# Binding a phage terminase subunit with two helices

One arginine on the target, a P27 family phage terminase small subunit from Actinomycetes, meets both helices of a 64-residue minibinder and forms a salt bridge with each. Beside it lies a patch of leucines. All structures and binding changes here come from computation, not measurement.

Target sequence: MQERKPADLGEAGSALWDRLTAELDFDPWEAEILAAACRQRDDIALLERVIASEGVITTGSQGQPRLSAVVTEVRQSRLALAKLLAELRLPSDDDDGKPMNGASRRAQAAANTRWARKRREAEPHGA

Starting binder: GLRELEERIARLMKEYQEREDRVERSGKPTMEEMLELWDMWDEVLYLMIEAIILEREERRRRRR

In silico complex, binder last:
């Protein structure tokens, strides 16, 4: 089953979604992680536009220059995006059809169940 | 290969975080410094996307 692109994605999030889904299929659990990553990408794009419009230095309560709070927020959003994309990474050796770690095992089990099921059916009736 | 890509991501992410820490410590970055951070982040993001694709494509290709 192909997961649908969330309707609430903006241009940046849609581009990330399209980039990854053009090459890959994601199960529903992975698609939720991808959707969250795409929303973070949209948030980053919004924060970048605010910084471009308002600058990196704002005026503090006493007239002093200070780093915009939006700069701190975009940094946190980028780290959150990196974490979500890391969760879409799979350990190696899944190309043998063997189980892997938990998150990758669930994603790969869904994708490989069709192939592994056919293999098991072939093996048991050799007698 | 994927290992080299992972090492480059880790190195570039570390450089990005170190530069971000310097920017916050200075308290007065210029917009040029912020744009350099954005360019560095864009490369980190690009590499992370490539790593996801490469890892999954290698598994898909081997299963065919």
């Amino acid at each position: 089953m192909q997961e649908r692109k969330p309707a609430d994605l903006g241009e940046a999030g849609s581009a990330l979604w399209d980039r990854l889904t053009a090459e890959l299929d994601f199960d529903p659990w992975e698609a939720e992680i991808l959707a969250a990553a795409c929303r973070q990408r949209d948030d980053i794009a919004l924060l970048e536009r605010v910084i471009a419009s308002e600058g990196v230095i704002t005026t503090g309560s006493q007239g002093q220059p200070r780093l915009s709070a939006v700069v701190t927020e975009v940094r946190q959003s980028r780290l959150a995006l990196a974490k979500l994309l890391a969760e879409l990474r799979l350990p190696s050796d899944d190309d043998d059809g063997k189980p892997m770690n938990g998150a990758s095992r669930r994603a790969q089990a869904a994708a490989n169940t069709r192939w592994a099921r056919k293999r098991r059916e072939a093996e048991p009736h050799g007698a | 290969g994927l290992r080299e890509l992972e090492e480059r991501i880790a190195r570039l992410m570390k450089e990005y975080q170190e530069r971000e820490d310097r920017v916050e410590r200075s308290g007065k970055p210029t917009m040029e410094e912020m744009l350099e951070l954005w360019d560095m982040w864009d490369e980190v993001l690009y590499l992370m996307i490539e790593a996801i694709i490469l890892e999954r494509e290698e598994r898909r290709r081997r299963r065919r």

Each variant is made from the best design so far and compared with it. Substitutions are always in the binder.

## The end of helix 1 and the length of helix 2

Does Q17K/E24M damage the interface?

Result: No, predicted binding holds. Position 17 gives up a faint touch on target L79, while position 24 trades a salt bridge with target R75 for packing on L67. The exchange may be roughly even, and the starting design stays.

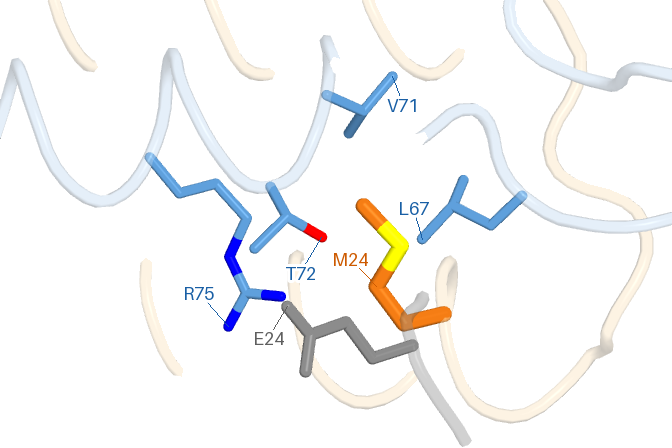
E24M near target L67, V71 and R75, with the old side chain gray, the new one orange and target residues blue. Dashes in these pictures mark polar contacts in a single prediction; a bond that most other predictions lack is treated as absent in the text.

What is the expected outcome of L45F?

Result: Binding is likely comparable, so the leucine stays. It only grazes target R41, L81 and L85, whereas phenylalanine packs on these and on L16. The binder also shifts, which may offset the fuller contact.

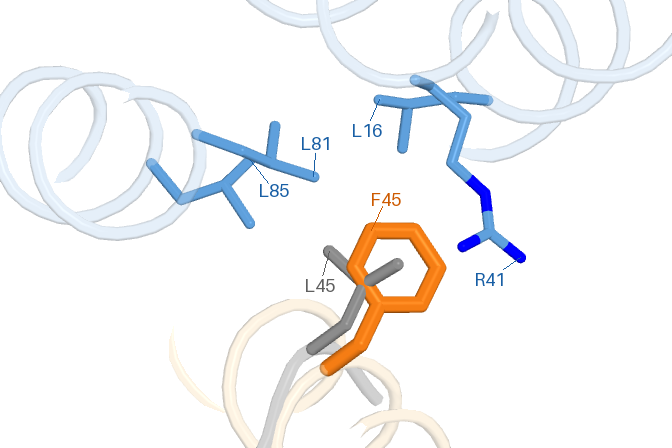
L45F among target L16, R41, L81 and L85.

What would you expect from R56W/R63Y?

Result: Expect roughly unchanged binding; neither is kept. Like arginine, W56 packs on target L24 and F26 and hydrogen-bonds to the L88 backbone. It replaces the salt bridge to target E30 with packing on E30 and P91. Y63 loses the bridge to target D94, and the pose moves. Neither ion pair appears essential.

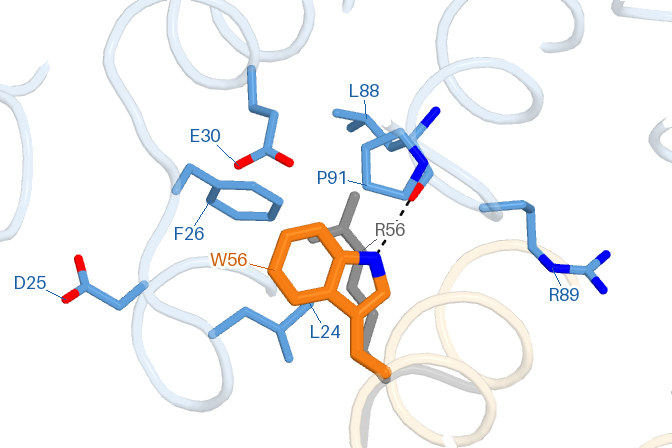
R56W beside target L24, F26, E30, L88 and P91.

A colleague thinks M34Q/R63K binds more poorly. Is that so?

Result: No, predicted binding is comparable, and the starting design remains. The polar Q34 keeps methionine's contact with target V56 but loses V71. K63 brushes target D95 instead of pairing with D94. A new hydrogen bond from binder R60 to the target D25 backbone may compensate.

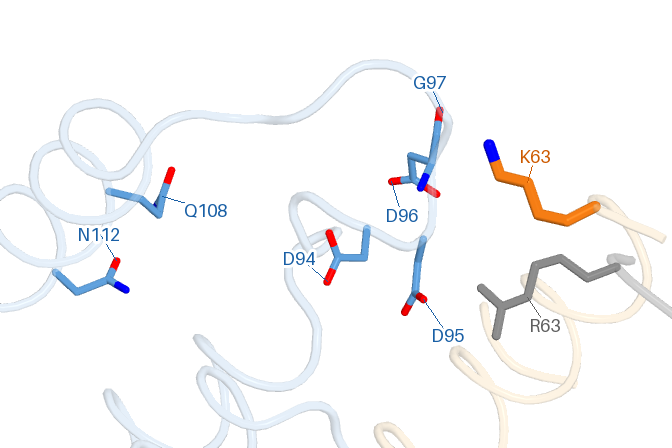
R63K near target D94 and D95.

Can E24L/R56H out-bind the best design so far?

Result: Yes, it is predicted to, and both substitutions carry forward. In helix 1, leucine exchanges the target R75 salt bridge for packing on L67. In helix 2, histidine drops the target E30 bridge but preserves the L24 and F26 packing and the L88 backbone bond.

Binder R59 gains a hydrogen bond to the target L90 backbone, while binder P29 and M34 lose target L67 and V71, respectively. Compact side chains may fit these partly nonpolar spots well, but neither substitution can be credited alone.

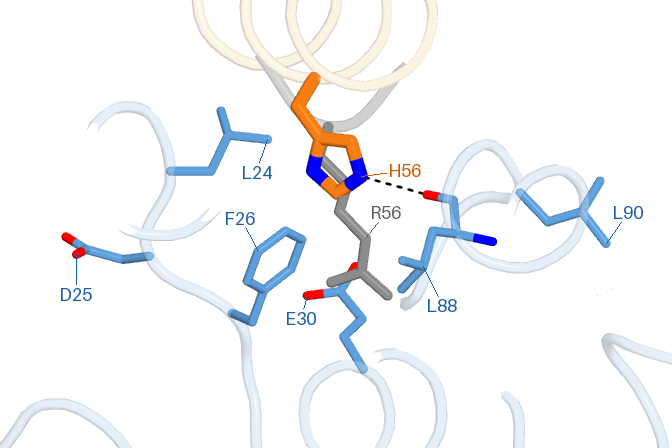
R56H beside target L24, F26, E30 and L88.

## The leucine patch and the binder's margins

Does I9W/I49W harm the interface?

Result: Yes, predicted binding suffers greatly, and the variant is dropped. Position 9 has no steady target contact either way. W49 meets target L16, R19 and L20, as isoleucine does. Although binder L45 gains target L81, binder I52 loses target L20, and binder R59 loses its backbone bonds to target R89 and L90. The bulky ring may displace helix 2, though W9 could also disturb the binder.

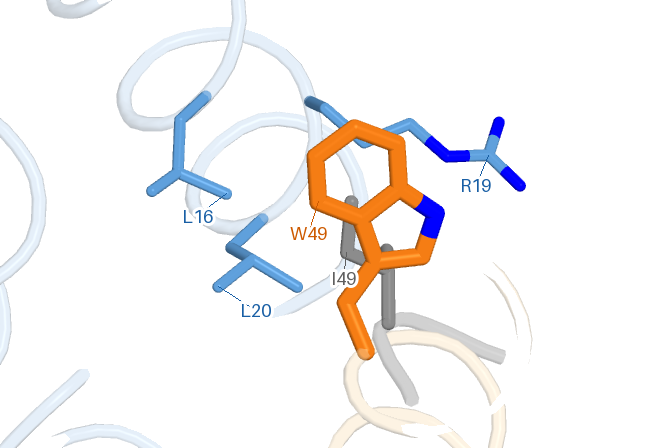
I49W against target L16, R19 and L20.

How is L35Y expected to compare?

Result: Binding is likely improved, and Y35 joins the best design so far. Leucine at this early position in helix 2 has no lasting target contact, while the longer tyrosine just reaches target A52. It may extend the interface's edge, although so light a touch hardly explains the gain.

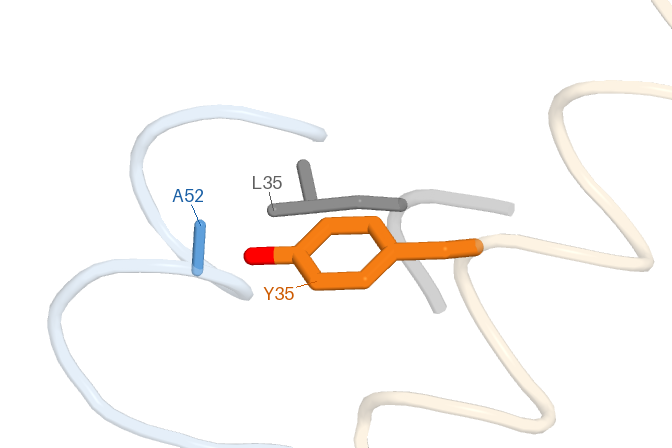
L35Y near target A52.

What should happen with E7R?

Result: Expect about the same binding, so E7 stays. Neither side chain holds a contact with the target, which probably explains why reversing this helix 1 charge matters little.

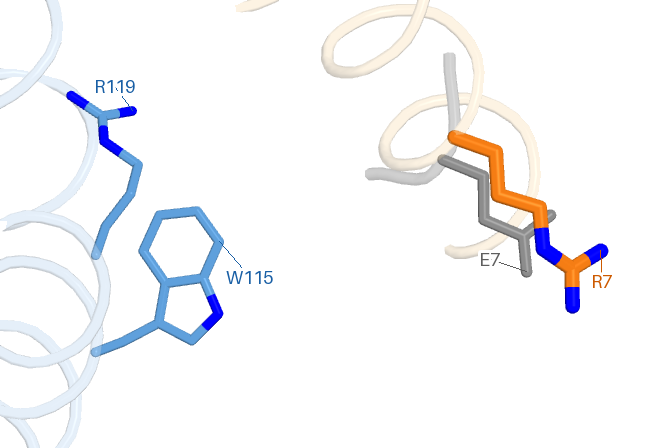
E7R with target W115 and R119.

Is it true that A10D/I52T weakens binding?

Result: No, the prediction is comparable, and the variant is set aside. Position 10 stays clear of the target. Threonine, branched like isoleucine but smaller and more polar, retains target L20, L88 and R89 while losing L85. Binder E6 also loses its packing on target R89, and binder E55 its salt bridge there. The contacts do not explain why these losses are tolerated.

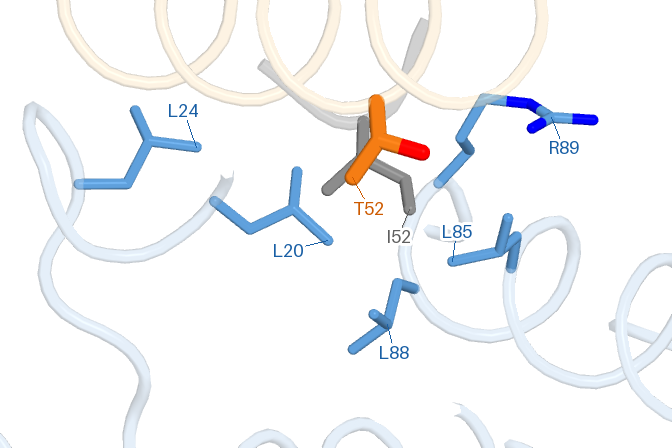
I52T among target L20, L85, L88 and R89.

Can P29I/I49D beat the best design so far?

Result: No, it is predicted to fall short and is discarded. In the loop, I29 keeps target V56 but loses proline's contact with I57. D49 still packs on target R19 and L20 and adds a salt bridge to R19, but loses L16. Elsewhere, target V71 swaps binder L24 for M34, and binder I52 gains target F26.

Placing a charge against leucine may cost more than the bridge returns. Removing proline may also loosen the loop.

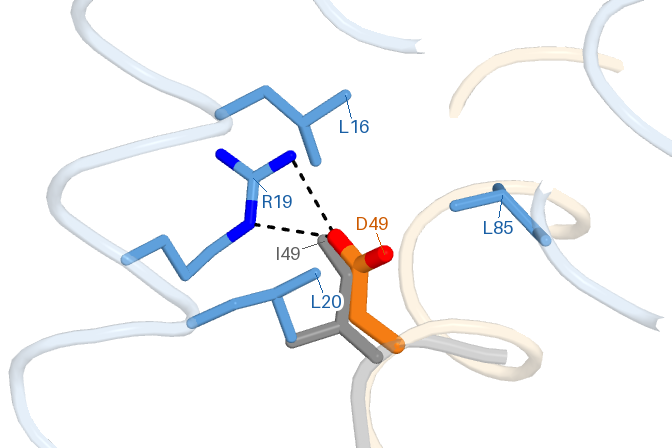
I49D near target L16, R19, L20 and L85.

## Polar edges and nonpolar contacts

Does E18M/R63F damage binding?

Result: No, binding likely holds, and neither substitution is adopted. Position 18 has no steady partner before or after, and F63 gives up only arginine's glancing contact with target D95. Nonpolar side chains presumably add little when they have nothing to pack on.

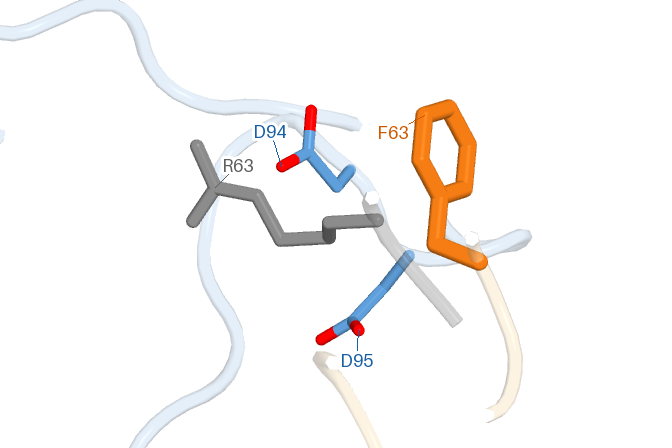
R63F near target D94 and D95.

What outcome is expected for L24Y/H56S?

Result: Binding is likely impaired, so binder L24 and H56 stay. Tyrosine keeps the packing that leucine now makes on target V71 and R75, and adds a hydrogen bond to the V71 backbone. Serine retains target L24 but loses F26 and the L88 backbone bond. Binder P29 moves from target I57 to L67, and binder R59 loses its bond to the target R89 backbone.

Serine may be too short for a site that arginine, tryptophan and histidine all span, though the tyrosine could share the blame.

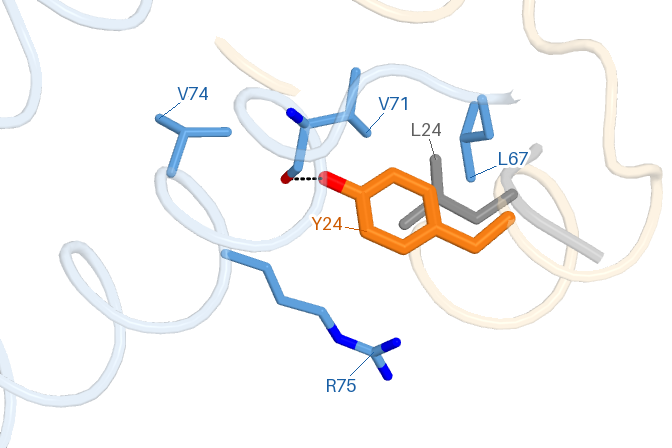
L24Y beside target L67, V71, V74 and R75.

What would you expect of E18V/I49V?

Result: Expect little change in binding; the variant is not kept. Position 18 again has no target partner. V49 holds target R19 and L20 but loses L16, and the pose shifts. Losing L16 is therefore unlikely to explain the aspartate variant's decline by itself.

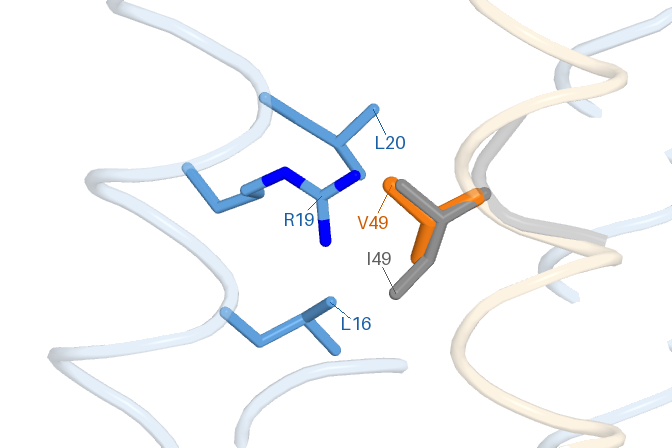
I49V against target L16, R19 and L20.

A colleague suspects that E6K/I49L binds more poorly. Does it?

Result: Yes, predicted binding is weaker, and the variant is dropped. E6 packs on target R89 and forms a salt bridge with it, whereas K6 brings a like charge close. L49 keeps target L16 and L20 but exchanges R19 for L85. The pose shifts, and binder E55 and R59 lose their salt bridge and backbone bond, respectively, to target R89.

Repulsion is a plausible cause, but leucine's different branching may also matter.

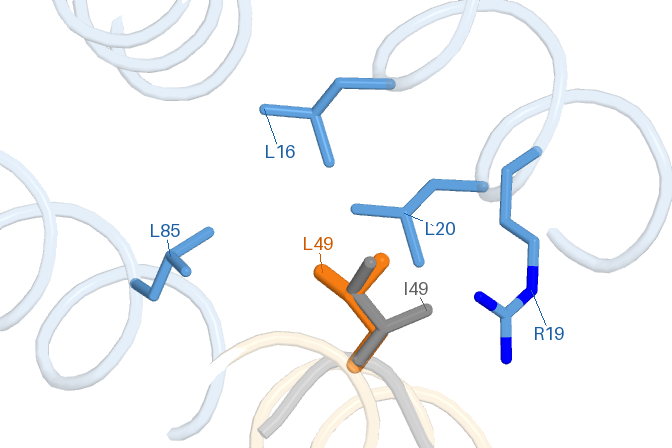
I49L among target L16, R19, L20 and L85.

Can R3K/Y16L out-bind the best design so far?

Result: No, it is a predicted tie, and nothing carries forward. Position 3 stays off the target, and leucine cannot make tyrosine's hydrogen bond to target R78. Binder D42 pairs with that arginine instead, while binder W41 and M48 gain target L79 and A86, respectively. These gains may balance the lost bond and two other losses: binder P29 on target I57, and binder R59 on the target R89 backbone.

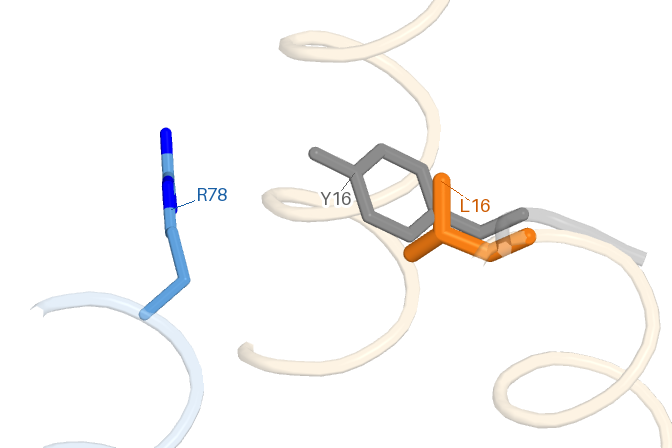
Y16L near target R78.

Does W38F/I52V hurt the interface?

Result: No, it likely benefits binding, and both substitutions are kept. Each smaller side chain retains its partners: target E48 and I51 for F38, and target L20, L85, L88 and R89 for V52. Binder L45 gains packing on target L81, although binder D42 comes close to the like charge of target E48. Less bulk may let helix 2 settle better, but the two contributions cannot be separated.

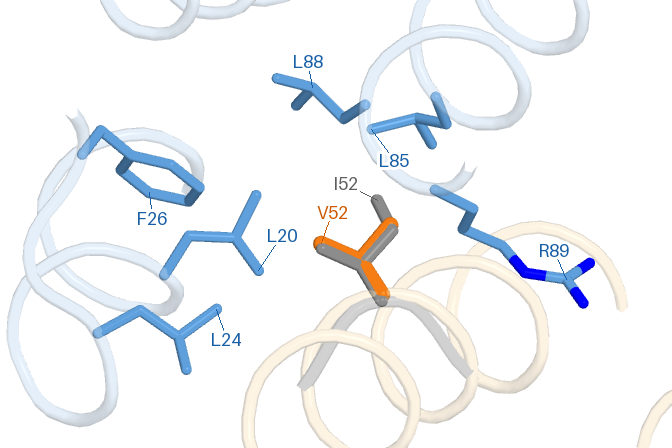
I52V among target L20, L85, L88 and R89, with the old binder laid onto the new pose.

## What the site favors

The best design overall combines E24L, L35Y, W38F, I52V and R56H. Its interface is modelled with confidence, and its predicted binding is far better than that of the starting design.

Final binder: GLRELEERIARLMKEYQEREDRVLRSGKPTMEEMYELFDMWDEVLYLMIEAVILEHEERRRRRR

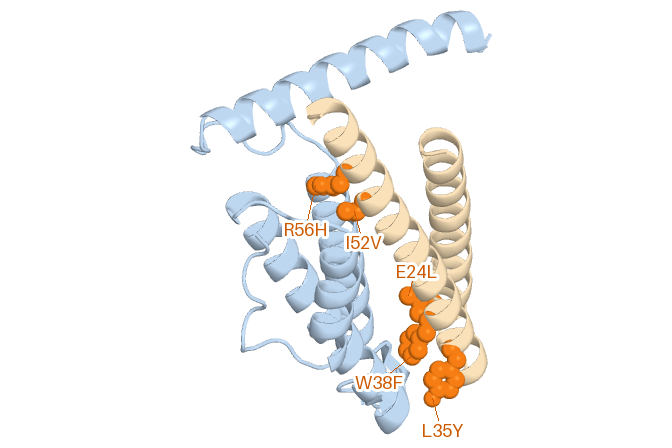
The final complex, with the target pale blue, the binder pale orange and side chains that differ from the start as orange spheres.

The predictions favor a mostly nonpolar helix 2 face, with binder L45, M48, I49, V52 and I53 covering the target's leucines. Position 49 does best with isoleucine or valine, and position 52 suits a compact branched side chain. Toward the loop, the favored design places F38 on target E48 and I51, Y35 on target A52, P29 on target V56, and leucine at 24 on target L67 and V71.

Position 56 appears to need enough reach to pack on target F26 and hydrogen-bond to the L88 backbone, which histidine manages without a salt bridge. Acidic residues complement the target's arginines: binder E6 and E55 at R89, and binder E20 and D21 at R75. Binder positions 7, 18 and 63 seem tolerant.

The predictions argue against tryptophan or aspartate at 49, serine at 56, and a positive charge at 6. Each comes from a paired substitution, so the partners I9W, P29I, L24Y and I49L also warrant caution.